# Editing a nanobody against a DjlA N-terminal domain-containing protein

The target is a co-chaperone DjlA N-terminal domain-containing protein from Rhodospirillales. The site combines helices with a connecting loop and mixes hydrophobic and charged side chains.

Target sequence: MRQELQEIKVHIYEDGSISESELRLLRGLFAGGFGEEEAALLLDLNNVLSGEGLPEAFADLFVEMLAGYVVVDGAIDAARWEWMRSTMLNDNVIDAIELRLLGEIAARAKFVPDSLARYLK

Starting nanobody: QVQLQESGGGLVQAGGSLRLTCALSERDDSISVMGWFRQPPGKEREFVASLLLRDGSTHYTDSVKGRFTISRDNAENTLYLQMNSLKTEDTAVYYCAALEKYDSSNPYFTLYWGQGTQVTVSS

In silico complex, binder last:
Amino acid sequence: MRQELQEIKVHIYEDGSISESELRLLRGLFAGGFGEEEAALLLDLNNVLSGEGLPEAFADLFVEMLAGYVVVDGAIDAARWEWMRSTMLNDNVIDAIELRLLGEIAARAKFVPDSLARYLK
Amino acid sequence: QVQLQESGGGLVQAGGSLRLTCALSERDDSISVMGWFRQPPGKEREFVASLLLRDGSTHYTDSVKGRFTISRDNAENTLYLQMNSLKTEDTAVYYCAALEKYDSSNPYFTLYWGQGTQVTVSS
Repeated sequence: MRQELQEIKVHIYEDGSISESELRLLRGLFAGGFGEEEAALLLDLNNVLSGEGLPEAFADLFVEMLAGYVVVDGAIDAARWEWMRSTMLNDNVIDAIELRLLGEIAARAKFVPDSLARYLK
Repeated sequence: QVQLQESGGGLVQAGGSLRLTCALSERDDSISVMGWFRQPPGKEREFVASLLLRDGSTHYTDSVKGRFTISRDNAENTLYLQMNSLKTEDTAVYYCAALEKYDSSNPYFTLYWGQGTQVTVSS
């Protein structure tokens, strides 16, 4: 994990919340590249912040970045989808942000692989 | 199986109000969150509002905050979207959605959609 991401993660874990300045910093770091490590950070932060300290701006960032990670040019990347699905299922909490994310993925996808179609009815 | 059916759409003048209703076919204790999405003409479906069933907490996209209210009637198995101060930009097909939580005997979660109801806001 990039050192800057690790430092932000530690600070957010200690505070139990995420500030607007931390969100702006995350957006800046993500503009420099967004891969599996960045996606994993967002999933980790969602787990830590769920139920408390989860501002709307974090939910916006979470959905924007993860939907864009999973859907590339209207096609769902099966490996990224399966990784994200299995990582989310290790979390005992299903909440509003996951509805938003799944809805956004469904909205962006032009083609849905069979392995995903069983989750969308 | 949960089935969702929206109603209440129609044609309304800007500044007016509509109330959308989403009826669930049966009570399902595995539903964890419900919400509304919309698809404006020529655009992708976008999030509008959600309601978390465990504690009733609500979330809204910025463009509808203060104008739209999501609510549910647990006894009637019904989700509502009250839309006030409607703008032409709110014109869209509105979809009800429900997210079923993972069950240890069935290791997936399922996102259910309704068929959609048209809302048209004229100036």

All structures and outcomes here are computed predictions, not laboratory measurements. Numbering runs sequentially along each chain, without an antibody scheme. Each round edits the nanobody and is compared with the reference, the best design so far.

## CDR3 and the neighboring surface

Round 1 makes Gly35→Ser/Tyr108→Trp. Gly35 grazes target Leu99, while Tyr108 in CDR3 rests on target Arg118 and Tyr119. The pair is predicted to impair binding severely. No reliable pose emerges; either larger side chain could be crowding the interface.

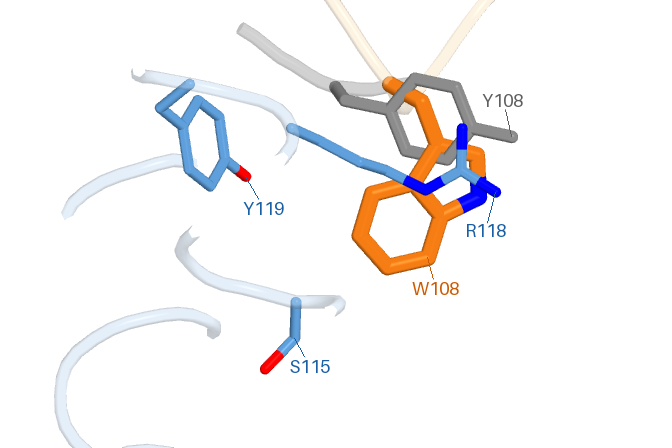
Tyr108→Trp, with the old side chain in gray, the new one in orange, and target Ser115, Arg118 and Tyr119 in blue. Each close-up shows one of several predicted models, with close polar atoms joined by dashes; a bond that most other predictions lack is treated as absent in the text.

Round 2 tries Tyr102→Ile/Phe109→Gly in CDR3. Both rings touch target Leu89, and Phe109 also reaches target Met88 and Leu102. This is expected to hurt badly. The nanobody cannot be placed with confidence, plausibly because the hydrophobic patch loses much of its cover.

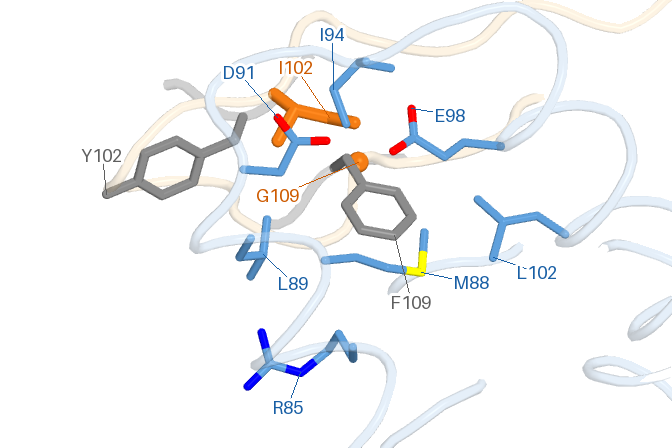
Tyr102→Ile/Phe109→Gly overlaid on the earlier pose, with target Met88, Leu89, Ile94 and Leu102.

Round 3 brings Leu99→Phe/Tyr112→Ser. The nanobody's Leu99 sits among target Ile94, Glu98, Leu99 and Leu102, and its Tyr112 brushes target Lys121. The combination is predicted to be very harmful. The pose becomes uncertain; a rigid ring may not fit here, though the serine could also matter.

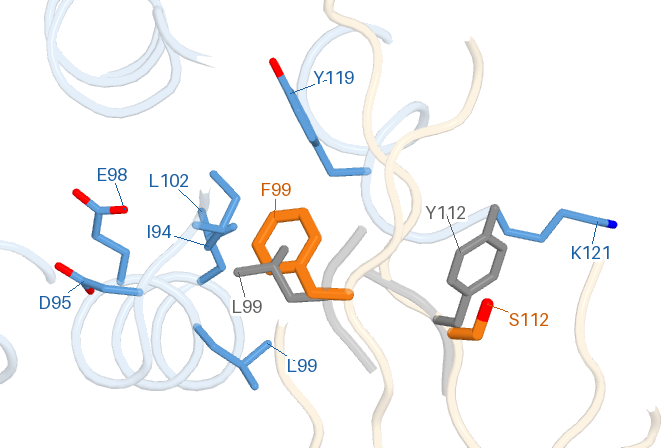
Leu99→Phe/Tyr112→Ser near target Ile94, Glu98, Leu99, Leu102 and Lys121.

Round 4 is Val33→Ile, at a CDR1 position lying against target Asp95, Ala96 and Leu99. It is predicted to impair binding sharply. No dependable pose remains after adding just one carbon, which suggests a tight fit.

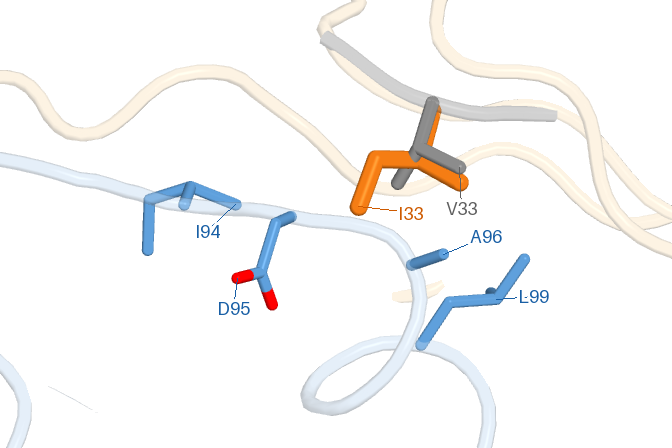
Val33→Ile overlaid on the earlier pose, with target Ile94, Asp95, Ala96 and Leu99.

In round 5, Tyr108→Arg replaces the ring on target Arg118 and Tyr119. The edit is expected to hurt greatly. There is no trustworthy pose to inspect, but a positive charge beside target Arg118 is a likely liability. The starting design is still the reference.

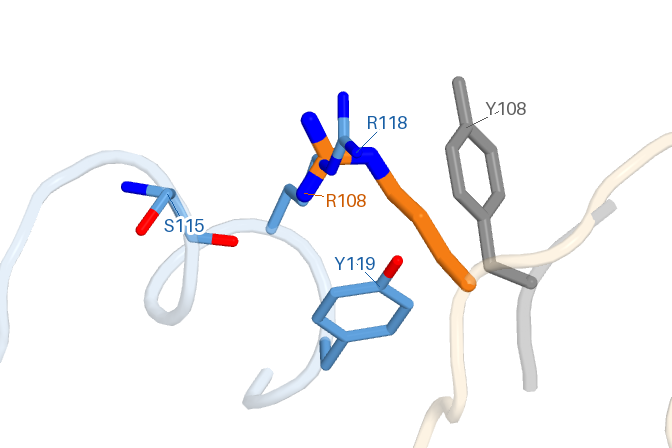
Tyr108→Arg overlaid on the earlier pose, with target Ser115, Arg118 and Tyr119.

## The target's loop and the interface rim

Round 6 makes Ser104→Asp, at a CDR3 position with no persistent target contact. It is predicted to improve binding greatly and enters the reference. The aspartate has no steady partner either. In CDR2, however, Ser50 gains a hydrogen bond to the backbone of target Ala96, while His59 meets target Ile97 and hydrogen-bonds to target Arg100. Nanobody Leu99 and Tyr108 let go of target Glu98 and Arg118, respectively. The effect looks indirect, perhaps through loop shape or overall charge.

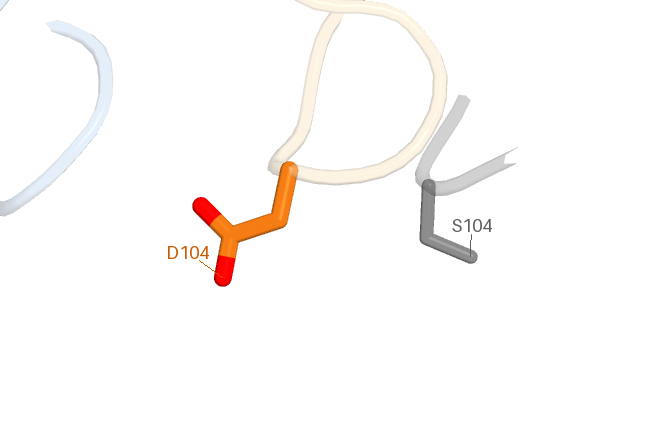
Ser104→Asp, with the old nanobody overlaid on the new pose and no target residue near enough to draw.

Round 7 tests Ser32→Asn/Leu99→Val. At this point Ser32 touches target Ile94, and nanobody Leu99 touches target Leu102. The pair is expected to help, and both edits are kept. The pose shifts: Asn32 meets target Val93, nanobody Val99 and Val33 settle on target Ile94, and nanobody Tyr102 loses contacts. The shorter valine may let the target's loop nestle against CDR1, but neither edit can be credited alone.

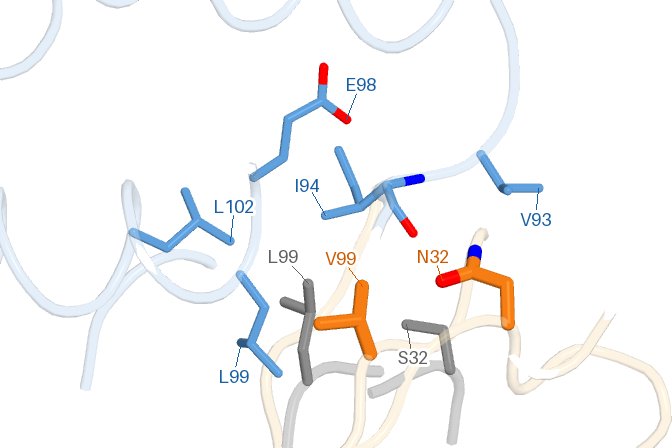
Ser32→Asn/Leu99→Val with target Val93, Ile94, Glu98, Leu99 and Leu102.

Round 8 applies Asn32→Gln/Val33→Ala. Asn32 lies on target Val93, and Val33 on target Ile94, Asp95 and Leu99. Together they are predicted to be very harmful. Gln32 hydrogen-bonds to the backbone of target Asn92 and Ile94, but Ala33 retains only target Leu99, and nanobody Phe37 and His59 lose packing. The new bonds apparently cannot repay the looser fit.

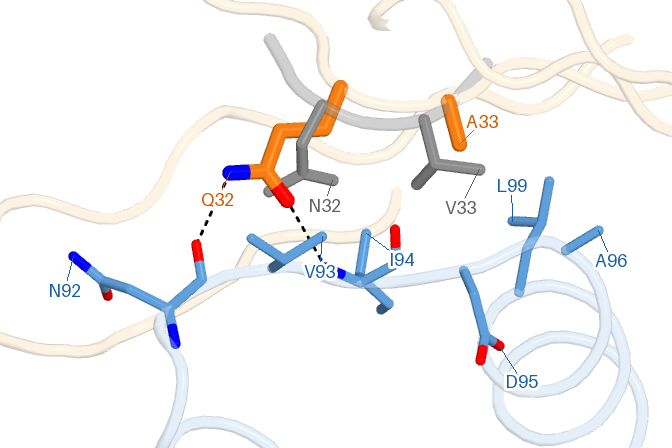
Asn32→Gln/Val33→Ala beside target Asn92, Val93, Ile94, Asp95 and Leu99.

Round 9 introduces Thr58→Asn/Asn106→Asp. Thr58 in CDR2 skims target Ala96, and Asn106 in CDR3 has no lasting contact. The pair is predicted to improve binding and joins the reference. Contacts stay essentially the same, so they do not explain the gain.

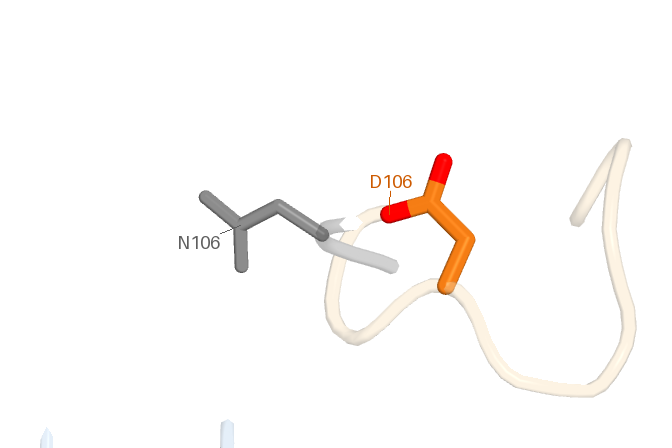
Asn106→Asp, with the old nanobody overlaid on the new pose and no target residue within drawing range.

Round 10 combines Val33→Ala/Leu51→Ser. Val33 still contacts target Ile94, Asp95 and Leu99, while Leu51 only brushes target Ala96. This is expected to hurt severely. In a shifted pose, Ala33 hardly reaches the target, Ser51 makes no steady contact, and nanobody Ser50 loses its hydrogen bond. Both alanine variants fare poorly, suggesting that valine's bulk matters, although neither isolates that edit.

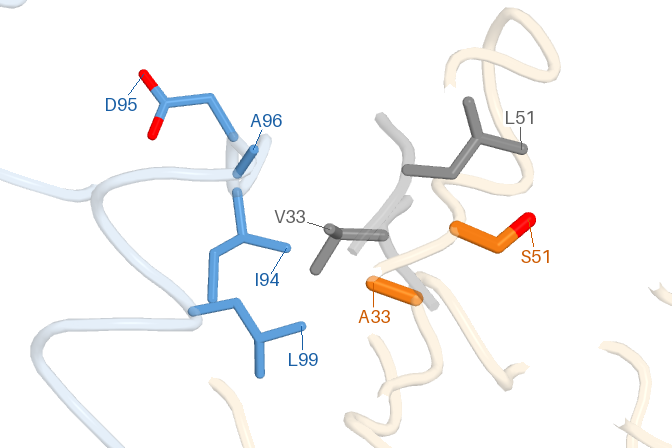
Val33→Ala/Leu51→Ser with target Ile94, Asp95, Ala96 and Leu99.

## CDR3 along the target's helices

Round 11 is Lys101→Phe. The lysine leans on target Leu89 and hydrogen-bonds to the backbone of target Leu89 and Asn92. The swap is predicted to impair binding. Phe101 keeps the packing without those bonds, and nanobody Arg54 and Leu111 lose hydrogen bonds too. Exposed backbone carbonyls probably favor a donor here, which a phenyl ring cannot supply.

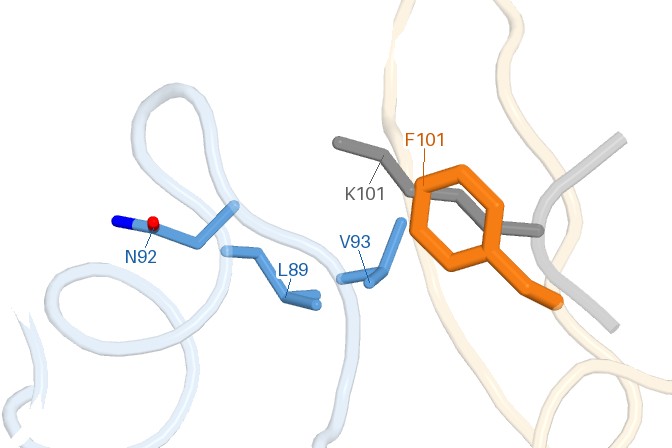
Lys101→Phe next to target Leu89, Asn92 and Val93.

Round 12 tries Tyr108→Thr, where the ring now contacts target Arg85 and Tyr119. It is predicted to be harmless but no real gain, so the reference keeps tyrosine. Thr108 makes only glancing contact, while nanobody Asp104 gains backbone hydrogen bonds with target Asp91 and Asn92. These may offset the lost packing.

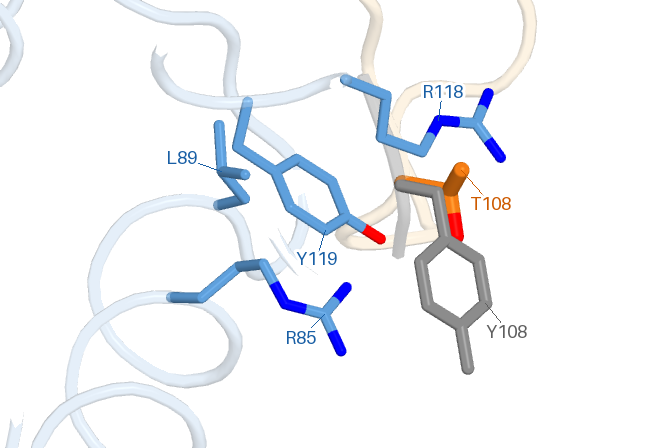
Tyr108→Thr among target Arg85, Leu89, Arg118 and Tyr119.

Round 13 makes Phe109→Ile/Thr110→Ile. Phe109 spans target Leu89, Ile94, Leu102 and Tyr119, and Thr110 hydrogen-bonds to target Arg118. The edits are predicted to be highly harmful. Ile109 covers target Met88, Leu89 and Ile94, and Ile110 touches target Lys121. The hydrogen bonds from nanobody positions 110 and 111 to target Arg118 disappear, so a weaker hold on the target's C-terminal helix is a plausible cause.

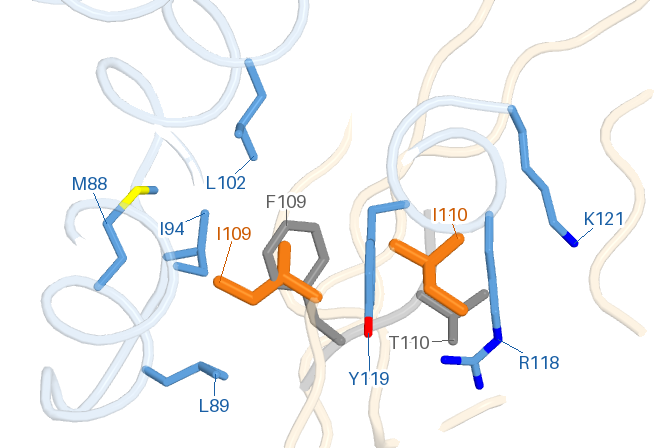
Phe109→Ile/Thr110→Ile with target Leu89, Ile94, Leu102, Arg118, Tyr119 and Lys121.

Round 14 pairs Gly35→Ser/Phe109→Leu. Gly35 lies just within reach of target Leu99, and Phe109 occupies the same hydrophobic patch. The pair is expected to hurt badly. No convincing pose results, leaving crowding by serine and loss of the ring as possible causes.

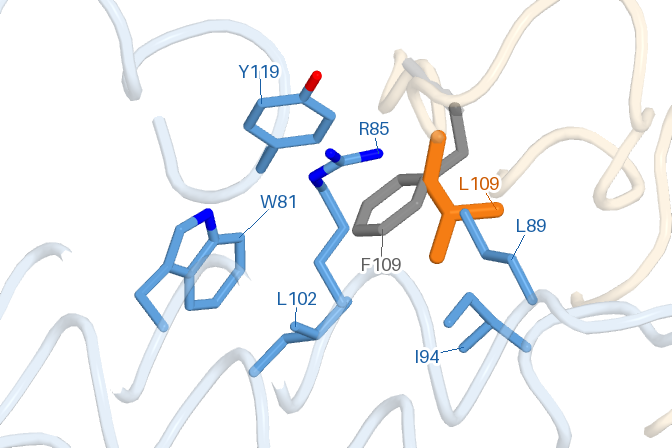
Phe109→Leu overlaid on the earlier pose, with target Trp81, Leu89, Ile94, Leu102 and Tyr119.

Round 15 tests Lys101→Tyr/Phe109→Leu, replacing the lysine bonded to target Leu89 and Asn92 and the ring between target Leu89 and Tyr119. It is predicted to impair binding heavily. Tyr101 rests on target Leu89 without the backbone bonds. Leu109 keeps much of the patch but misses target Tyr119, as isoleucine did. Phenylalanine's reach may matter, though it is not edited alone.

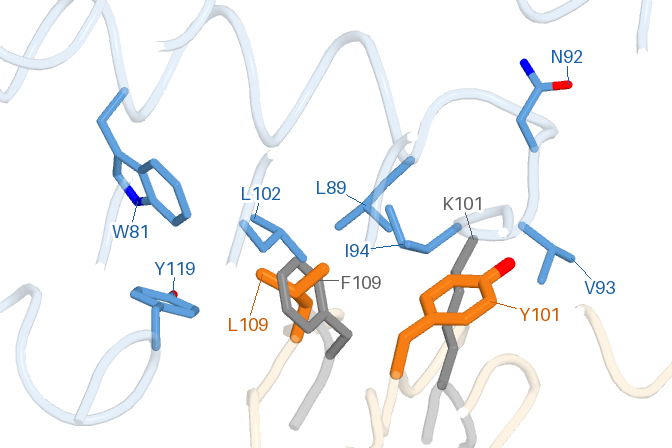
Lys101→Tyr/Phe109→Leu near target Leu89, Asn92, Ile94, Leu102 and Tyr119.

## Around target Ile94 and Ala96

In round 16, Val99→Trp changes a residue seated on target Ile94. This is predicted to be very harmful. The complex has no reliable pose, as with phenylalanine here earlier, which suggests too little room for an aromatic ring.

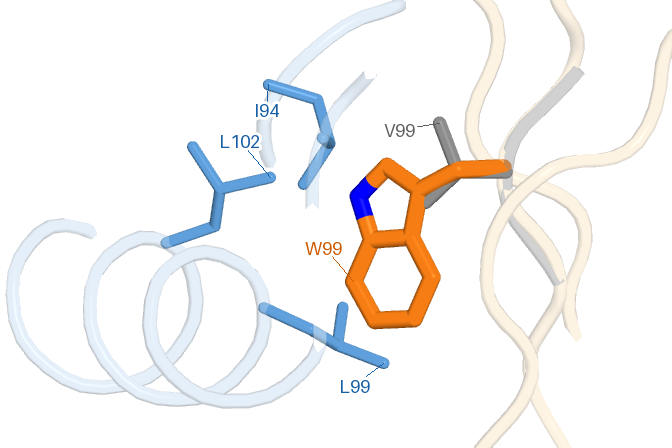
Val99→Trp overlaid on the earlier pose, with target Ile94, Leu99 and Leu102.

Round 17 makes Ser50→Glu. The serine touches target Ala96 and Leu99 and hydrogen-bonds to that alanine's backbone. The edit is expected to hurt greatly. Glu50 forms a salt bridge with target Arg100, but the backbone bond goes and the pose shifts, costing contacts with target Asn92, Val93 and Ile94. Accommodating the longer, charged side chain probably unseats the nanobody.

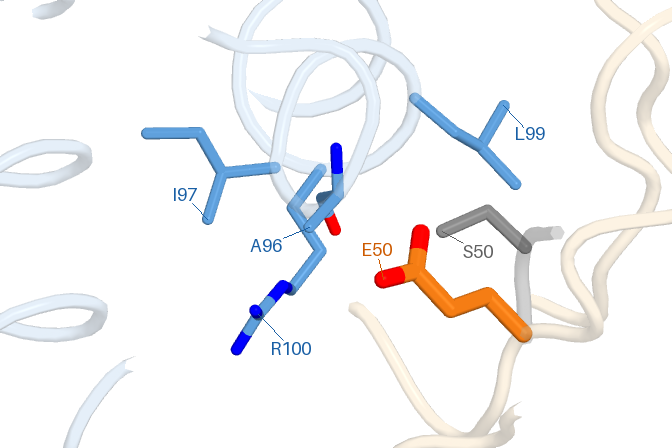
Ser50→Glu with target Ala96, Ile97, Leu99 and Arg100.

## The whole interface

The best design is the reference from round 9, carrying Ser32→Asn/Thr58→Asn/Leu99→Val/Ser104→Asp/Asn106→Asp. It is predicted to bind far better than the start, with a confidently modelled interface.

Final nanobody: QVQLQESGGGLVQAGGSLRLTCALSERDDSINVMGWFRQPPGKEREFVASLLLRDGSNHYTDSVKGRFTISRDNAENTLYLQMNSLKTEDTAVYYCAAVEKYDDSDPYFTLYWGQGTQVTVSS

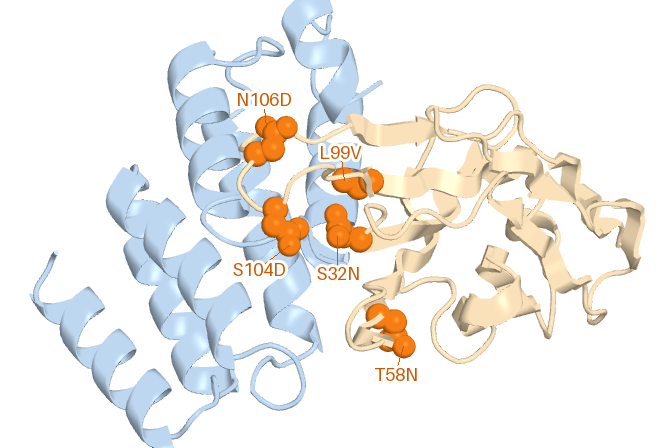
The final complex, with the target in pale blue, the nanobody in pale orange, and side chains that differ from the start as orange spheres.

The predictions favor closely sized hydrophobic cover for target Leu89, Ile94, Leu99 and Leu102. The nanobody supplies it with compact valines at 33 and 99 and phenylalanines at 37 and 109.

Around that core, they favor hydrogen bonds to the target's backbone, from the nanobody's small Ser50, the donor Lys101 and the main chain of Leu111. Nanobody His59 and Thr110 provide polar partners for target Arg100 and Arg118, and framework Lys65 pairs with target Glu56. Away from direct contact, aspartate is favored at nanobody position 104, and at 106 when paired with Asn58. Position 108 accepts tyrosine or threonine.

On the nanobody, the predictions argue against extra bulk at 33, aromatics at 99 or 101, arginine at 108 and glutamate at 50. Shrinking 33 or 109 and putting serine at 35 also look unfavorable, though that evidence comes only from paired edits.